User: How can a small binder grip a site where nonpolar side chains lie among charges and backbone groups that water already satisfies? The target is a virion structural protein from unclassified Caudoviricetes, and the binder has 63 residues.

Target: MLSFDNGVGTEFIALNRLPEYMRTDYESSKFSNAVRDGTIACEYGHPKLTGNAETDYKRATSINCNNGAALVIGIDPVHEKAKLIGFNVYIRPFGPFHDRIHAMIKKGIPMRLGVRGLKNADGILKEIITFDILSD

Starting binder: MEKLTKEEAKEFEEFLAKVVGFSIVDEGFHEQYTLEQAREFMKVLAGEEAADELEERLKKYRQ

Predicted structure:
């Protein structure tokens, strides 16, 4: 669950929900660099699918800024007894849906980050596209 | 137009990864499909035989 404080949302994401490369050299990773460059926008909800495989695959593996609701502004490691257990992900409302996010915060509507990425045949997440902002 | 259940969507996601070598991971992503759409998705990516096998696996959840 996202916890908002002073306009910044935070959620802990366990290692098993992140790409394998985040376990070793995350600071130099492509995803960490994209976060620092300010290019990882969180979208509002799941990408809407058409049922056409080629279209849906292209949609799911990209970020559509027209559906943007927040920006990932940081991703920090969390250790428990010197063992990396996951990351705190920090977001700030941003883009076309930022007013809706602010309204949901004001009304106390719970929100969470859904990881969107690619996994291999062994079930190992190999790449992350972004986090989507989800509400049950 | 009946969407896949969570169990069916999980089977679709796992089978897709096994056959194609990768699958999209997104909570609820594959639940957005009907059985017919999931079959068509598999057919486009991996062909008719793989689509038939997927359909057979998914129908077992509906018995």
């Amino acid at each position: 669950m996202l916890s908002f404080d002073n306009g910044v949302g935070t959620e802990f994401i366990a290692l098993n929900r992140l790409p394998e490369y985040m376990r070793t050299d995350y600071e130099s990773s492509k995803f960490s660099n994209a976060v620092r460059d300010g290019t990882i926008a969180c979208e509002y909800g799941h990408p809407k699918l058409t049922g056409n495989a080629e279209t849906d695959y292209k949609r799911a593996t990209s970020i559509n800024c027209n559906n943007g609701a927040a920006l990932v502004i940081g991703i920090d490691p969390v250790h428990e007894k010197a063992k990396l257990i996951g990351f705190n992900v920090y977001i700030r409302p941003f883009g076309p849906f930022h007013d809706r996010i602010h309204a949901m915060i004001k009304k106390g509507i719970p929100m969470r980050l859904g990881v969107r990425g690619l996994k291999n045949a062994d079930g190992i997440l190999k790449e992350i596209i972004t986090f989507d902002i989800l509400s049950d | 137009m009946e969407k896949l259940t969570k169990e069916e969507a999980k089977e679709f996601e796992e089978f897709l990864a096994k056959v194609v070598g990768f699958s999209i991971v997104d909570e609820g992503f594959h639940e957005q499909y009907t059985l017919e759409q999931a079959r068509e998705f598999m057919k486009v990516l991996a062909g008719e035989e793989a689509a038939d096998e997927l359909e057979e696996r998914l129908k077992k959840y509906r018995q």

Model: It must bury nonpolar surface while finding partners for the polar groups it covers. All structures here, and all verdicts on whether an edit strengthens, weakens or maintains binding, are computed rather than measured. Each trial edits the template, meaning the best design so far.

User: What does F22P do?

Model: The starting binder cannot be placed reliably on the target, so the partners of its strand residue F22 are unknown. The edit is predicted to be harmful. Placement stays uncertain, but proline lacks a backbone NH and may disrupt the strand.

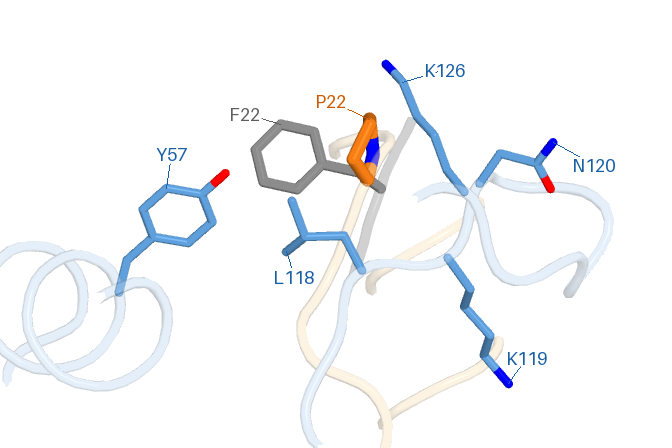
F22P is shown with the old side chain gray, the new one orange, and target Y57, L118 and K119 blue. Here and below, any dashes link polar atoms that lie close in one sampled model; the discussion ignores those that don't recur across predictions.

User: And Y33I, in a loop?

Model: Y33 likewise has no assignable partners. The modelled interface deteriorates, with no dependable structure to explain why.

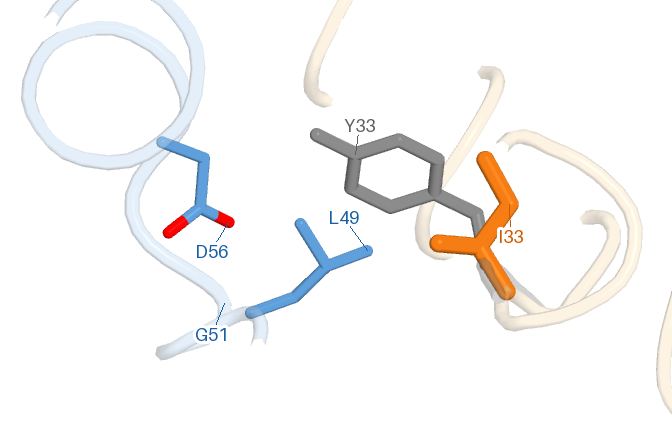
Y33I appears with target L49, G51 and D56.

User: What about Q32N next door?

Model: The contacts of Q32 are also unknown. Shortening this amide is predicted to be harmful, and the unsettled complex offers no reason.

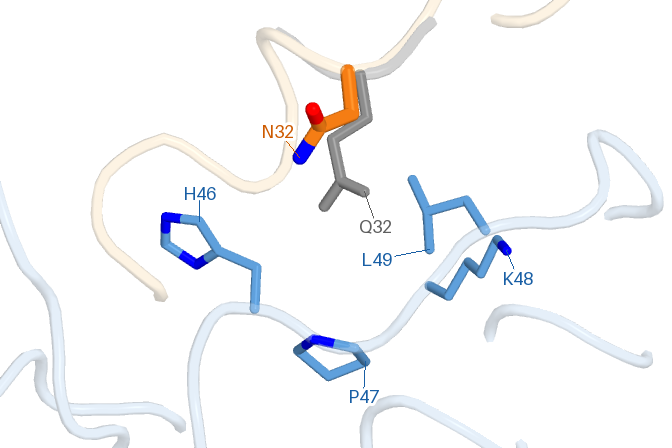
Q32N appears with target H46, P47, K48 and L49.

User: How does D26T fare?

Model: It removes a loop charge whose surroundings are uncertain. The edit is predicted to be harmless, but the binder remains unplaced and the template stays.

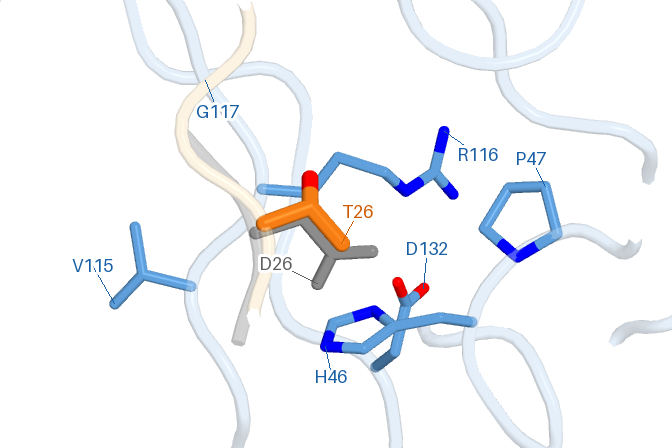
D26T is drawn with target H46, R116 and D132.

User: What happens with F22W/S23A/Q37R?

Model: F22 and S23 lie in the binder's strand and Q37 in its second helix, all without known partners. The modelled interface deteriorates. Docking remains unclear, and no single edit can be blamed.

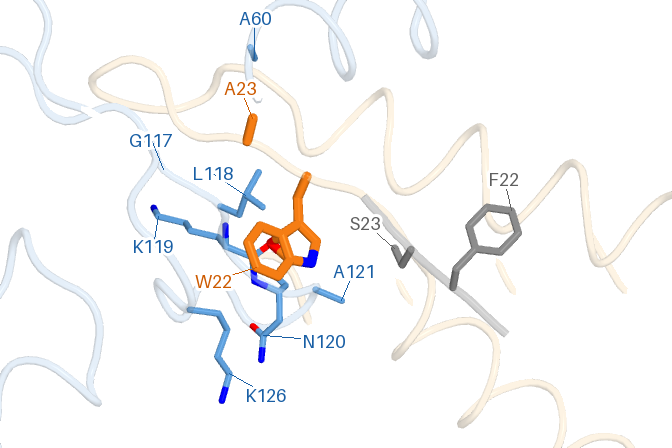
F22W/S23A is shown with target A60, K119 and A121, the old binder laid onto the new pose.

User: And V20A/D26M/H30M?

Model: V20 is in the binder's first helix and the others in a loop, again without defined contacts. The modelled interface improves greatly, and this becomes the template. The binder now has a clear position, with M26 against target H46, P47, L49 and R116, while its A20 and M30 make no lasting contact. Flexible, nonpolar methionine plausibly suits that pocket, though the trial does not isolate its contribution.

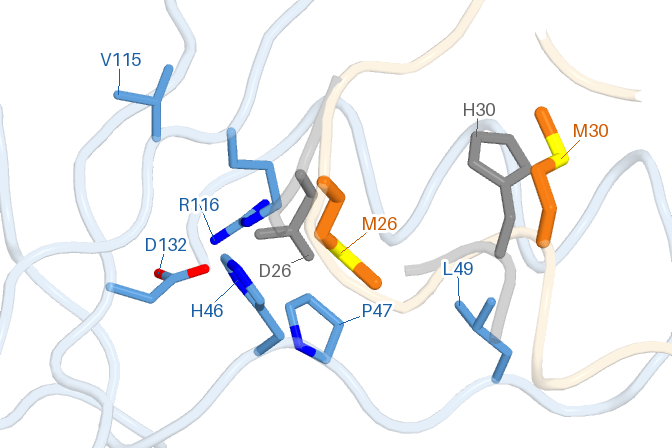
D26M/H30M appears with target H46, P47, L49 and R116.

User: What does Y33E do on this template?

Model: Y33 rests on target L49, G51 and D56 and hydrogen-bonds to D56. The edit is predicted to be very harmful. The binder loses its defined placement, probably because glutamate gives up the ring's packing and brings negative charge toward that aspartate.

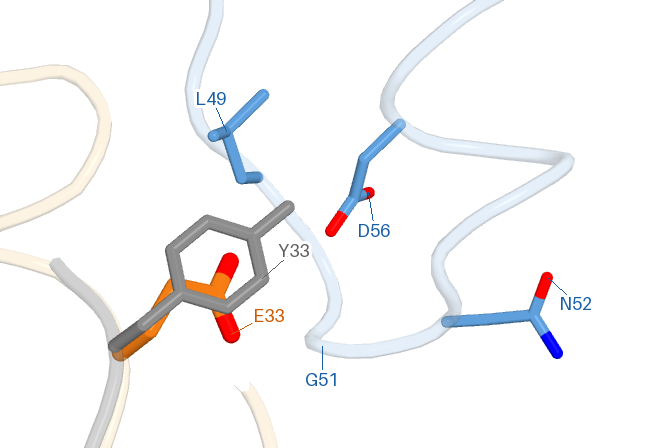
Y33E is drawn with target L49, G51 and D56.

User: And F41Y, in the second helix?

Model: F41 touches target A53. The added hydroxyl is predicted to be harmless, though it is not kept. Tyrosine holds the same contact, presumably through the shared ring, and binder I24 now meets target L118.

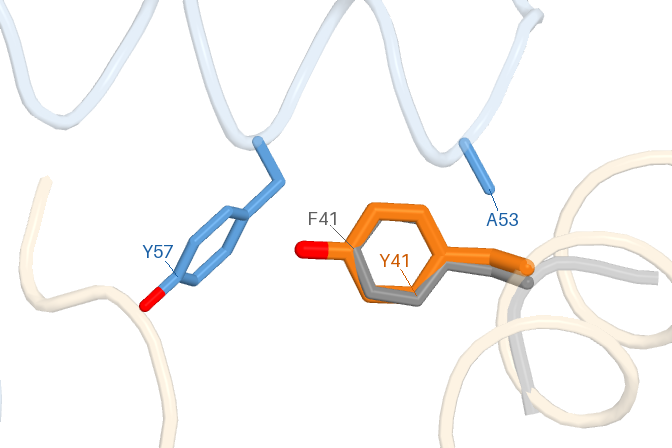
F41Y appears with target A53 and Y57.

User: How about A17L, in the first helix?

Model: A17 only grazes target K119, N120 and A121. The modelled interface improves, and L17 joins the template. Leucine lies against target K119, probably reaching the lysine's hydrocarbon stem better than alanine can. Binder V25 and Q37 also gain contact with target L118 and G51, respectively.

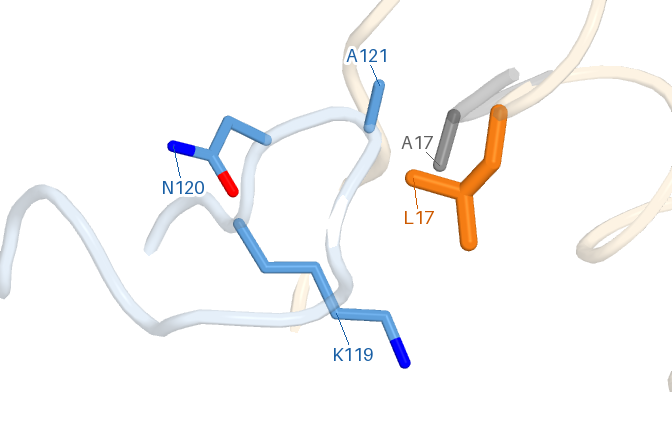
A17L is shown with target K119, N120 and A121.

User: What comes of M26V?

Model: M26 nestles among target H46, P47, L49 and R116. With valine the modelled interface deteriorates sharply. No reliable placement survives, suggesting that a short, branched side chain cannot fill the pocket.

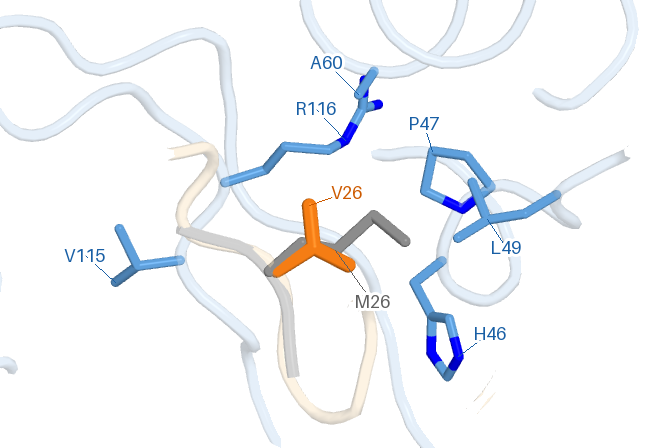
M26V appears with target H46, P47, L49 and R116.

User: And E13Q/L17Y/V25E?

Model: All three touch target K119, with E13 forming a salt bridge from the first helix. V25, in the strand, also contacts target G117, L118 and L125 and pairs with the G117 backbone. The combination is predicted to be very harmful.

Q13 disengages, while Y17 spreads over target K119, N120 and A121. E25 keeps the backbone bond and forms a salt bridge with target K119 but leaves L118, and binder S23 stops packing against that lysine. The new bridge may not repay putting charge on a partly nonpolar surface, although the edits cannot be separated.

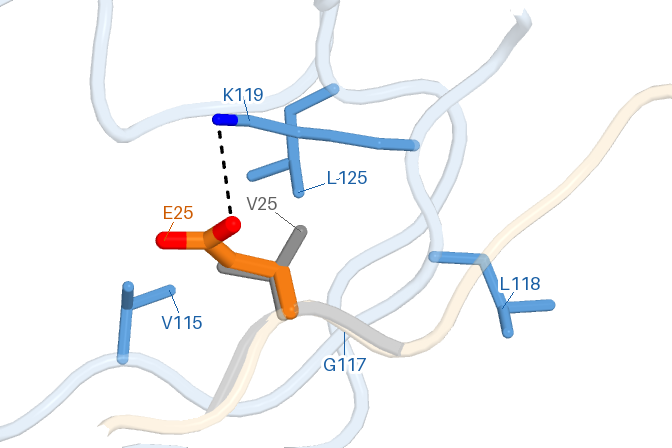
V25E is drawn with target G117, L118, K119 and L125.

User: What about F29W, in the loop?

Model: F29 covers target L49 and A60. The modelled interface is essentially unchanged, so the template stays. Tryptophan retains only L49, where its larger ring may offset the lost contact.

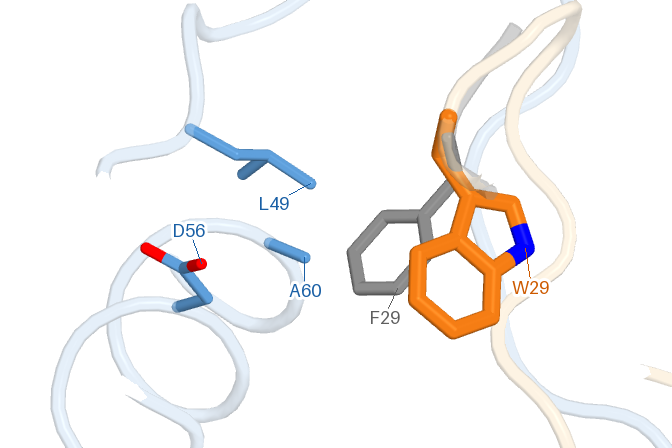
F29W appears with target L49, D56 and A60.

User: And G21M, just before the strand?

Model: G21 makes a backbone hydrogen bond with target A121. The modelled interface deteriorates greatly. Methionine keeps the bond and adds packing there, but binder Y33 no longer packs against target D56. The contacts explain little; perhaps this turn needs glycine's backbone freedom.

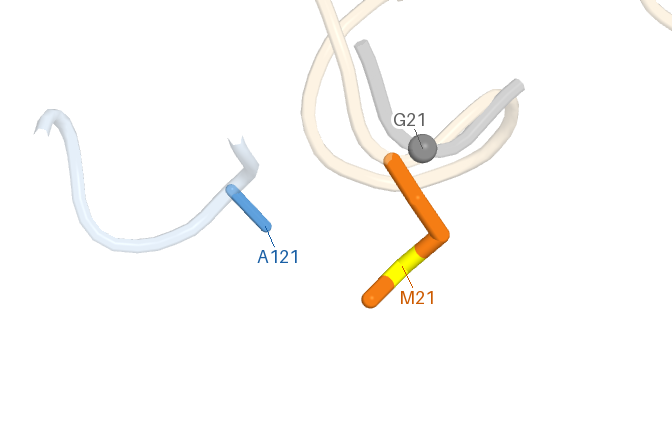
G21M is shown with target A121.

User: How does Q32Y fare?

Model: Q32 leans on target L49 and hydrogen-bonds to its backbone. Tyrosine is predicted to be very harmful. Both interactions persist, but binder F29, Y33 and Q37 lose packing with target A60, D56 and G51, respectively. The bulky ring may shift the whole loop.

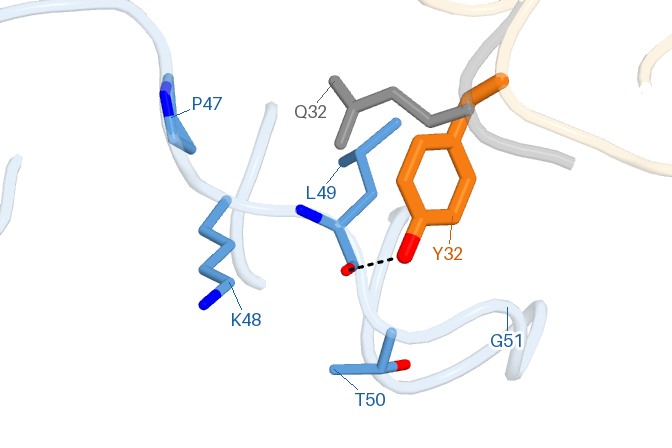
Q32Y appears with target K48, L49 and G51.

User: What does L45F do?

Model: L45, in the second helix, has no consistent target partner. The modelled interface improves greatly, and F45 enters the template. Its ring reaches target A53 and Y57, and binder V44 picks up target E54. Phenylalanine probably spans a gap to the target's helix that leucine leaves open.

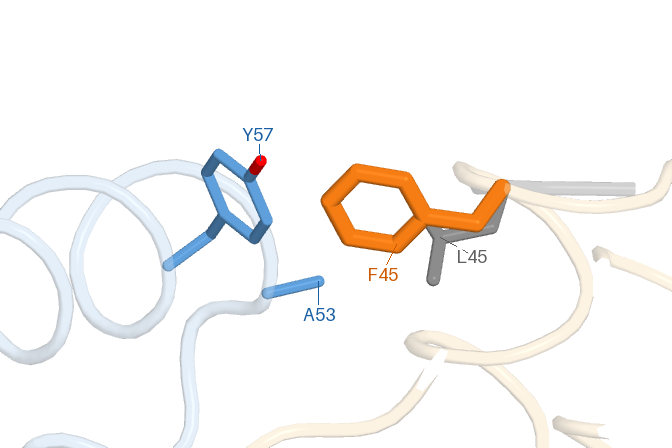
L45F is drawn with target A53 and Y57.

User: And F41L?

Model: F41 still sits against target A53. The edit is predicted to be very harmful. Leucine keeps that contact and binder L17 gains target A121, so the contacts give no clear cause. Since tyrosine is tolerated on an earlier template, an aromatic ring may be needed to fill this space or brace the helix.

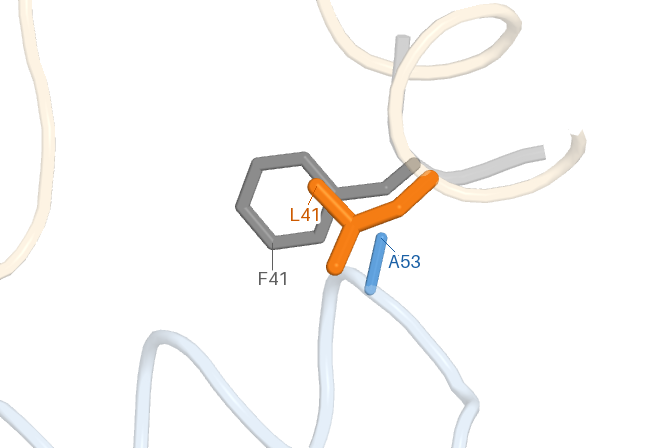
F41L appears with target A53.

User: What about M26E?

Model: M26 still occupies the pocket of target H46, P47, L49 and R116. The modelled interface deteriorates severely. Glutamate touches H46 and R116 and hydrogen-bonds to H46, as does binder E27 through a backbone bond. However, it abandons target P47 and L49 and lies near the negative target D132. Binder S23 and Y33 also lose packing with target K119 and G51. Repulsion and lost nonpolar burial likely outweigh the new bonds.

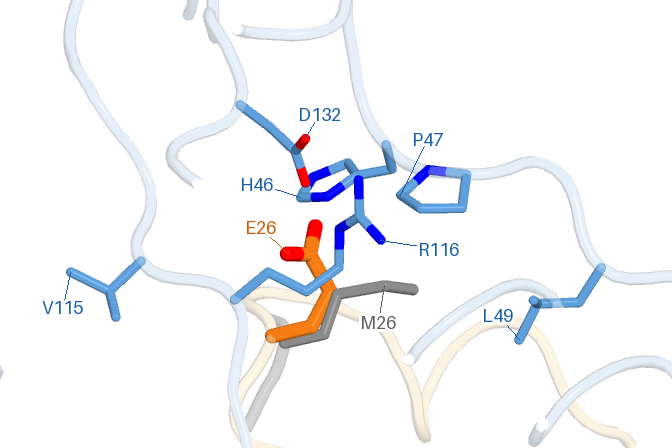
M26E is shown with target H46, R116 and D132.

User: Which design is best overall?

Model: It carries A17L/V20A/D26M/H30M/L45F, and its confidently predicted interface is far better than that of the starting binder.

Final binder: MEKLTKEEAKEFEEFLLKVAGFSIVMEGFMEQYTLEQAREFMKVFAGEEAADELEERLKKYRQ

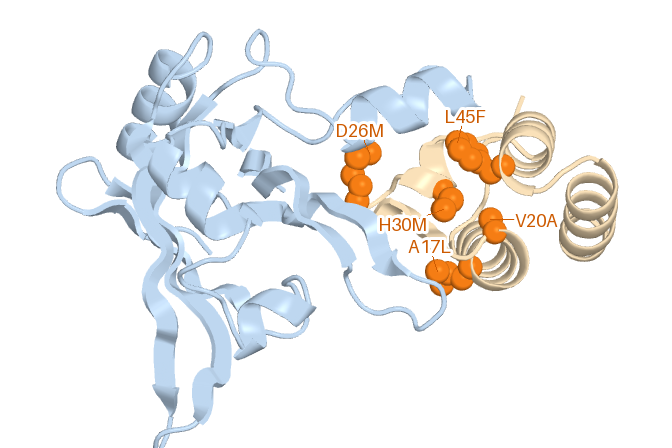
The final complex shows the target in pale blue and the binder in pale orange, with side chains changed from the start as orange spheres.

User: What does this target want from a binder?

Model: The predictions favor backbone pairing of binder G21, S23 and V25 with target A121, K119 and G117, surrounded by nonpolar packing. On the binder, they favor methionine at 26 for the pocket by target P47 and L49, and leucine at 17 against target K119. Aromatic rings suit positions 41 and 45, facing target A53 and Y57, and position 29, over target L49. Binder Q32 and Y33 combine packing with hydrogen bonds, while E13 and E27 form modelled salt bridges with target K119 and R112.

They argue against valine or negative charge at binder position 26, proline at 22, methionine in place of G21, resizing Q32, and removing the ring at 33 or 41.